# Fitting an antibody to a clostridial SCP2 domain

A binder that covers a charged side chain takes away its water and has to offer a partner in return. This site, on an SCP2 sterol-binding domain-containing protein from Clostridia, mixes acidic and basic residues with small nonpolar ones and exposed backbone, so an antibody must meet several chemical needs at close quarters. None of these antibodies was made or assayed, and all structures and binding effects are computed.

Target sequence: MTYEQVVAKVKAKFADADASSIEGTQAIQINLEGKNVEGIFYIEAKDGKVNVEPYDYHDNWATVTIAPTNLLKILDGKLDPAAAYAADKVVINGSADAVMRILKLAK

Starting antibody Fv: VH: QVQLVQSGPEVKKPGASVKVSCKASGYTFTNSPISWVRQAPGQGLEWLGWINPYNGKTNYAQKFQGRVTMTTDTSTSTASMELRSLRSDDTAVYYCARRIGYYDGTPGPGPGGRFDPWGQGTLVTVSS VL: DIQMTQSPVSLSASVGDRVTITCRASQSVEENLNWYQQKPGRAPKLLIYYADSLQTGGPSRFSGRGSETEFSLTISSLQPEDFATYYCQQYYELPITFGQGTKLEIK

Residues are numbered sequentially along each chain, not by an antibody scheme. In the starting model, heavy W50, K57 and N59 surrounded target D88, light E31, Y50 and D52 gathered around target K35, and CDR-H3 reached target E33, E38 and K89. Each variant was built on and compared with the working design, the best so far, initially this antibody.

## 1. Heavy T106R/light Y50D

Predicted affinity was much lower with heavy T106R/light Y50D, and the variant had no reliable pose. Light Y50 had rested against target K35, while heavy T106 had no consistent partner. Aspartate complements lysine's charge but cannot cover its hydrocarbon stem as a ring does, which may have mattered.

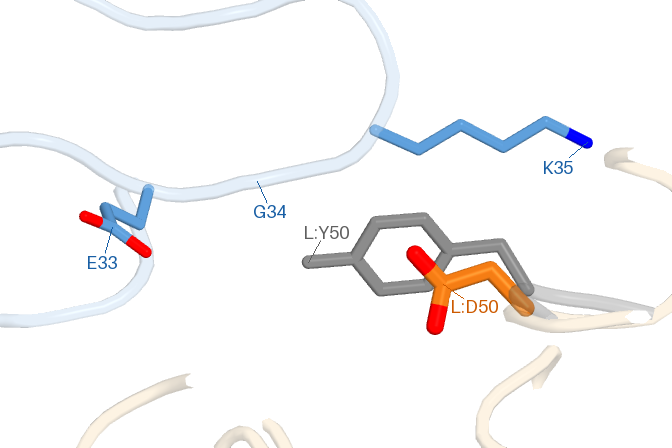
Light Y50D overlaid on the earlier pose near target E33, G34 and K35, with the old side chain gray, the new one orange and target residues blue. Throughout, dashed lines are the polar contacts of just the one model drawn; the discussion ignores those that don't recur across predictions.

## 2. Light L94F

The single edit light L94F gave far lower predicted affinity. The CDR-L3 leucine had only grazed target A87 and D88, and with phenylalanine the binding position became uncertain. So faint a contact does not explain the loss.

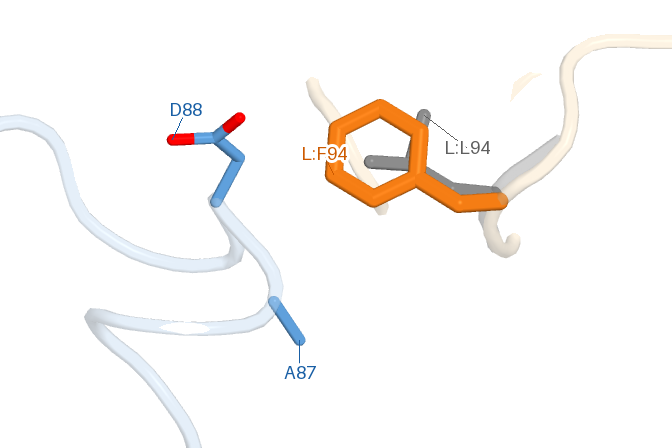
Light L94F overlaid on the earlier pose, beside target A87 and D88.

## 3. Heavy N59I/T106F/P107R/P111W

With heavy N59I/T106F/P107R/P111W, predicted affinity fell sharply. Heavy N59 had hydrogen-bonded to target D88 and the A86 backbone, which an isoleucine side chain cannot do, and heavy P111 had lain against target K89. The other two positions had lacked stable contacts. No dependable complex emerged, and no edit could be singled out.

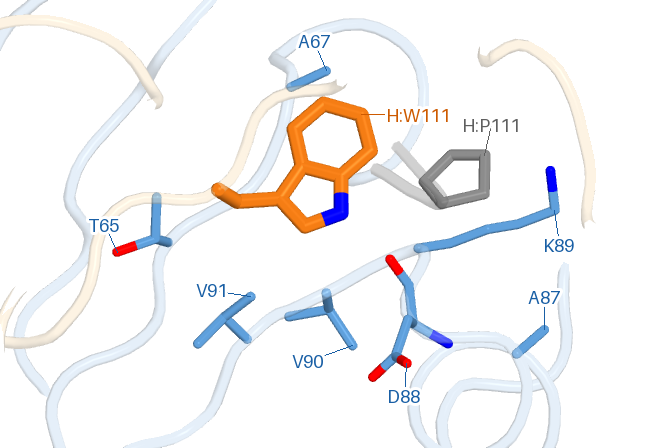
Heavy P111W overlaid on the earlier pose, near target T65, K89 and V91.

## 4. Heavy Y54F/N59T/Y103I/light D52N

Heavy Y54F/N59T/Y103I/light D52N lowered predicted affinity and left the pose unresolved. The edits removed the charge of light D52, which had paired with target K35, and the ring of heavy Y103, which had covered target E33 and E38. They also shortened heavy N59 near target D88 and took the hydroxyl from heavy Y54 beside target N93. Any of these could have contributed.

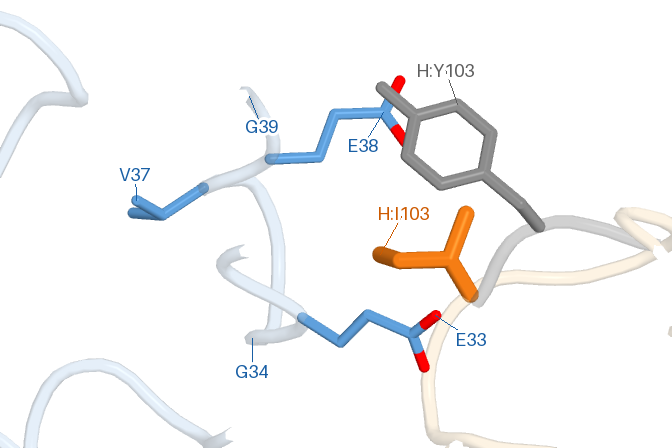
Heavy Y103I with target E33, G34, V37 and E38.

## 5. Light Y50S/D52W

Predicted affinity was far lower for light Y50S/D52W, which could not be placed with confidence. Both CDR-L2 residues had served target K35, one by packing and one through a salt bridge. A ring at light 52 apparently did not compensate for losing the original ring and charge.

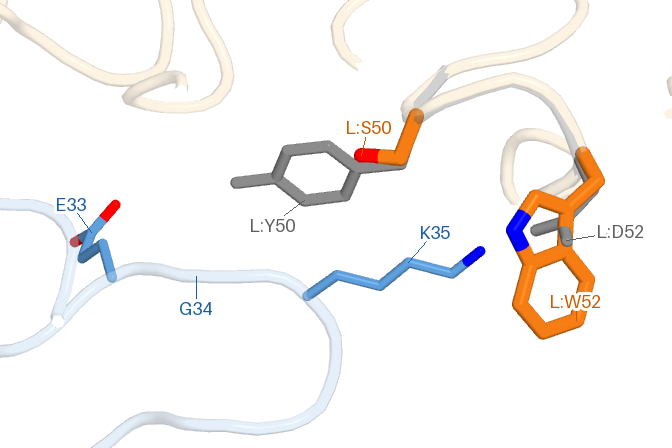
Light Y50S/D52W overlaid on the earlier pose, near target E33, G34 and K35.

## 6. Heavy G101N/Y102G/G113N/light S53K

Heavy G101N/Y102G/G113N/light S53K brought a large drop in predicted affinity and no settled pose. Only heavy Y102 had made a firm contact, through its backbone to target E33. Glycine keeps that backbone but bends more freely, so relocating glycines may have reshaped CDR-H3.

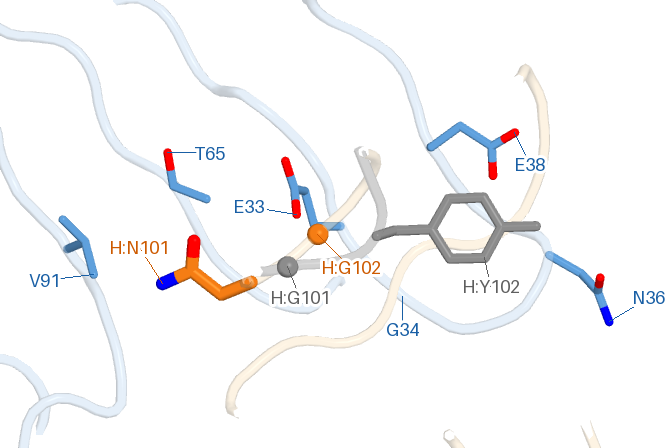
Heavy G101N/Y102G overlaid on the earlier pose, near target E33, G34 and E38.

## 7. Light E31L

Light E31L alone made predicted affinity much lower. The CDR-L1 glutamate had formed a salt bridge with target K35, which leucine cannot do. The pose became uncertain, suggesting that this charge helped anchor the starting antibody.

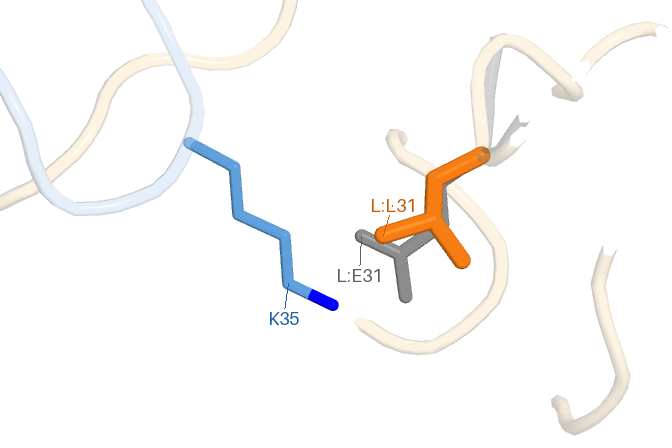
Light E31L overlaid on the earlier pose, beside target K35.

## 8. Heavy G110D/light E31M

For heavy G110D/light E31M, predicted affinity was far lower, with no trustworthy pose. Methionine, like leucine, offered target K35 no counter-charge. Heavy G110 had held no lasting contact, and the aspartate's own effect could not be separated out.

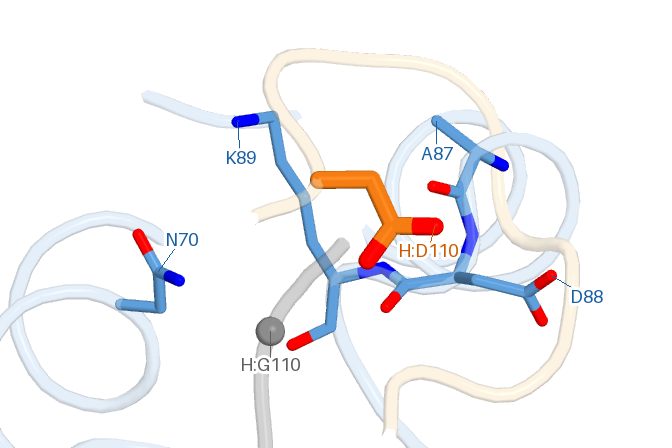
Heavy G110D overlaid on the earlier pose, near target A87, D88 and K89.

## 9. Light L94R

Predicted affinity dropped steeply with light L94R. Leucine had just brushed target A87 and D88, and although arginine could in principle pair with that aspartate, no convincing complex formed. Proximity to an opposite charge does not guarantee the geometry for a salt bridge.

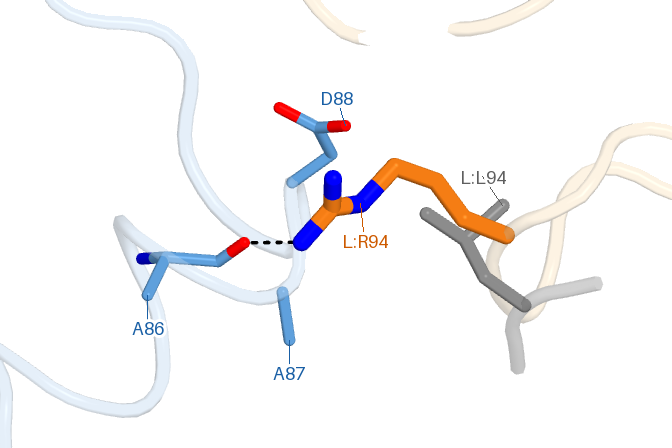
Light L94R with target A86, A87 and D88.

## 10. Heavy Y54M/G108S/light Y50I/L94Q

Heavy Y54M/G108S/light Y50I/L94Q had much lower predicted affinity and an undetermined pose. It gave up the rings that had met target N93 (heavy Y54) and K35 (light Y50), perhaps losing useful flat surfaces. Heavy G108 and light L94 had made little or no contact, but their edits could also have mattered.

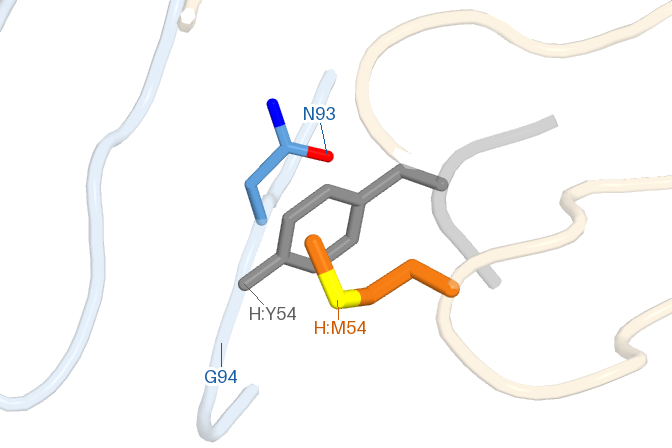
Heavy Y54M with target N93 and G94.

## 11. Heavy G108P/light Y50W

Predicted affinity was much higher with heavy G108P/light Y50W, which became the working design. Where glycine had lacked a stable contact, heavy P108 nestled against target T63, V91 and N93 and made a backbone hydrogen bond to T65. Light W50 extended the tyrosine's packing from target K35 to E33 and G34, adding a backbone bond to K35.

Nearby, heavy Y103 gained hydrogen bonds to the backbone of target G34 and N36, and the heavy T106 backbone bonded to target N31. Proline may have stiffened CDR-H3 in a shape suited to the target's strands, though neither edit was tried alone.

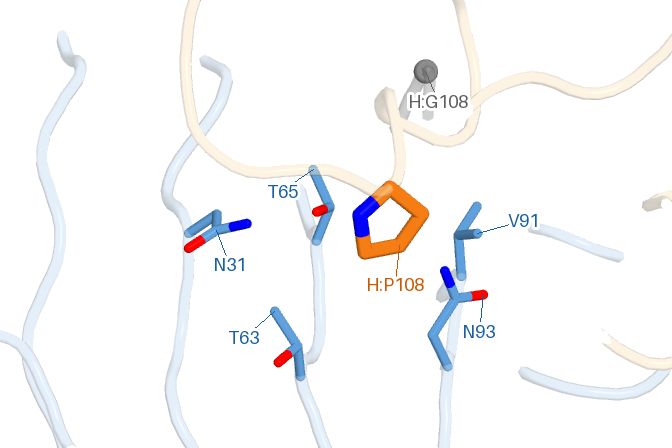
Heavy G108P near target T63, T65, V91 and N93, with the old binder overlaid on the new pose.

## 12. Heavy P33F/Y102L/P107N/light W50Y

Heavy P33F/Y102L/P107N/light W50Y gave higher predicted affinity, and all four edits were carried forward. Heavy F33, in CDR-H1, covered target D88 and V91, where proline had found no regular partner. Heavy L102 turned a by then marginal contact into packing on target E33 and G34 and a backbone bond to E33. Heavy N107 bonded to target N31 through its backbone and also to N93, whereas proline had only skimmed N31 and T63.

The restored light Y50 packed on target K35 alone, so tryptophan was dispensable here. Elsewhere, light E30 gained a salt bridge to target K73, light L94 settled on target A87 and heavy K57 bonded to the target A86 backbone. Backbone bonds from heavy T106 and G110 were lost, as was light E31's packing on target K35.

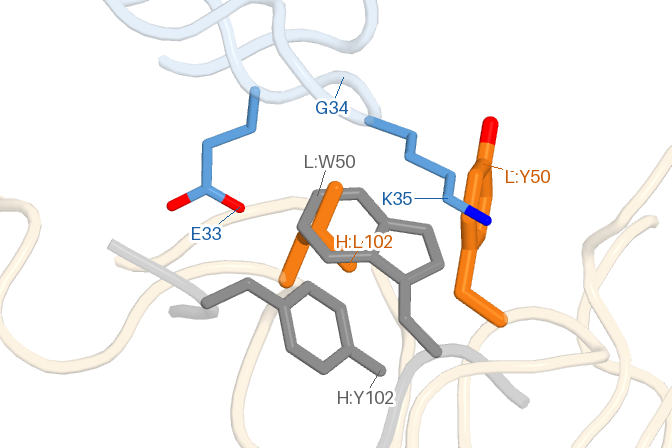
Light W50Y and heavy Y102L with target E33, G34 and K35.

## 13. Heavy F33Y/K57R/L102R/T106S

Predicted affinity was lower with heavy F33Y/K57R/L102R/T106S. Heavy Y33 gained a hydrogen bond to target D88 but stopped packing on V91. Heavy R57 kept the D88 salt bridge but lost the bond to the target A86 backbone. Heavy R102 traded target G34 for K35 without forming a salt bridge to E33, and heavy S106 lost threonine's packing on target N31 and T65. Heavy Y103 also released target N36. Together, these similar or more polar residues seem to have fitted less snugly.

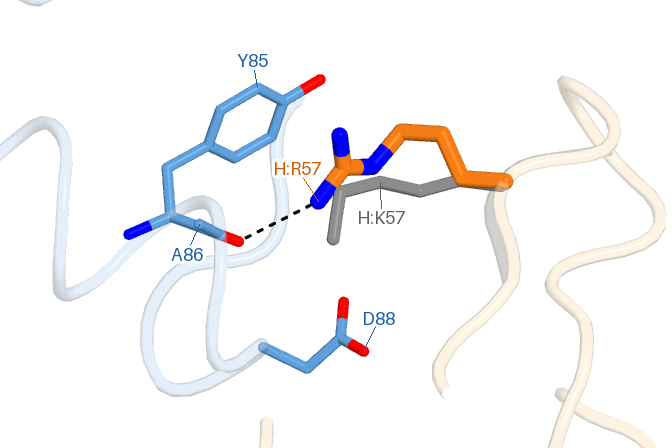
Heavy K57R with target Y85, A86 and D88.

## 14. Heavy P108H/light L94K

Heavy P108H/light L94K reduced predicted affinity. Histidine bonded to target N31 and leaned on T65, but gave up proline's backbone bond to T65 and its packing across T63, V91, I92 and N93. Light K94 lost leucine's contact with target A87 and scarcely reached A86. The new polar bond probably could not repay the lost packing.

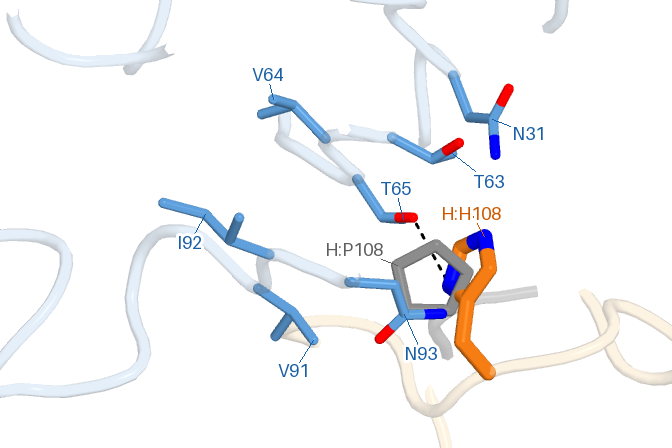
Heavy P108H with target N31, T63, T65, V91 and N93.

## 15. Heavy Y54L/N59H

With heavy Y54L/N59H, predicted affinity was lower. Leucine still packed on target N93, as tyrosine had, but histidine lost both of asparagine's hydrogen bonds, to target D88 and the A86 backbone. That makes heavy N59H the likelier cause, perhaps because the ring could not match the amide's geometry.

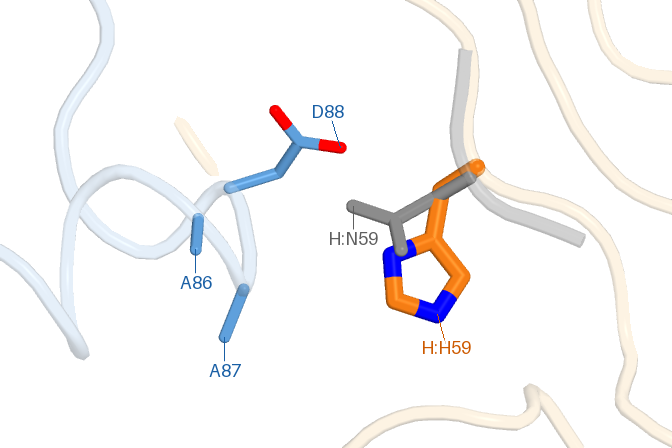
Heavy N59H with target A86, A87 and D88.

## 16. Heavy P109A

Heavy P109A raised predicted affinity and joined the working design. Alanine, like proline, made only glancing contact with target T65 and V91. The gains lay elsewhere: heavy Y54 bonded to the target G94 backbone, heavy N55 bonded to target Y85, and heavy T106 packed on target E33. Removing the second of two consecutive prolines may have let the loop and its neighbours settle more closely.

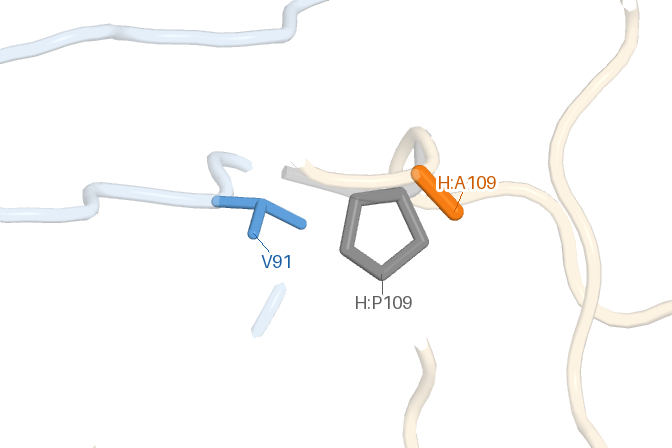
Heavy P109A beside target V91.

## 17. Heavy Y54N/L102R/G110N/light L94F

Predicted affinity was far lower for heavy Y54N/L102R/G110N/light L94F. Heavy N54 lost the bond to target G94 and most contact with N93. Heavy L102 and G110 had both been making backbone bonds to target E33, which their replacements hardly reached, and heavy Y103 let go of target G34 and N36. Light F94 added target D88 to its packing on A87, but this apparently could not offset the wider loosening.

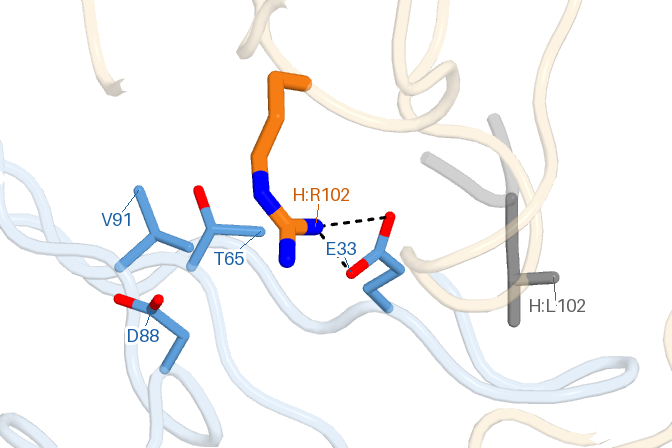
Heavy L102R near target E33, with the old binder overlaid on the new pose.

## What this target wants from a binder

Variant 16 was the best overall, with a confidently modelled interface and much higher predicted affinity than the start. It carried heavy P33F/Y102L/P107N/G108P/P109A and the original light chain.

Final sequence: VH: QVQLVQSGPEVKKPGASVKVSCKASGYTFTNSFISWVRQAPGQGLEWLGWINPYNGKTNYAQKFQGRVTMTTDTSTSTASMELRSLRSDDTAVYYCARRIGLYDGTNPAGPGGRFDPWGQGTLVTVSS VL: DIQMTQSPVSLSASVGDRVTITCRASQSVEENLNWYQQKPGRAPKLLIYYADSLQTGGPSRFSGRGSETEFSLTISSLQPEDFATYYCQQYYELPITFGQGTKLEIK

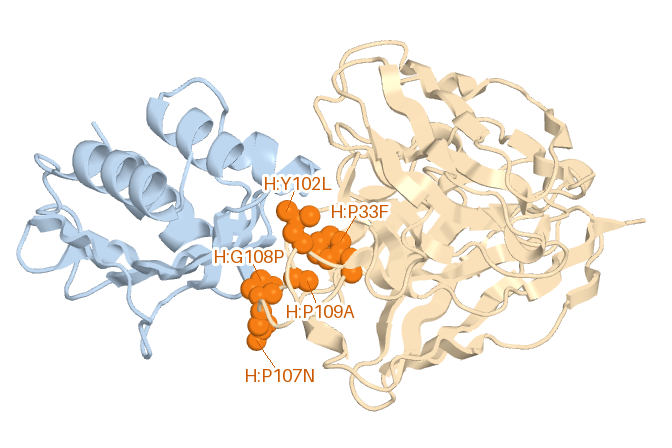
The final complex, with the target pale blue, the binder pale orange and side chains that differ from the start as orange spheres.

Around target D88 and Y85, the predictions favor well-placed hydrogen-bond donors and a positive charge: heavy W50, N55, K57 and N59. Rings flank them, with heavy F33 covering target D88 and V91, and heavy Y54 meeting target N93 and G94.

Along the target's strands, they favor packing and backbone hydrogen bonds from CDR-H3. Heavy L102, Y103, T106 and G110 surround target E33, heavy N107 holds target N31, and compact prolines at heavy 108 and 111 lie against target V91. Alanine is preferred to proline at heavy 109.

For target K35, they favor an aromatic residue at light 50 and an acid at light 52. The acid at light 31 mattered in the starting design, although its salt bridge was absent from the final model, where light E30 paired with target K73. Leucine at light 94 suits target A87.

The predictions argue against stripping rings or charges from around target K35, or replacing heavy N59 or light L94, though much of this evidence comes from combined edits. They also discourage adding a charge merely because its opposite is nearby: every variant that did so had lower predicted affinity.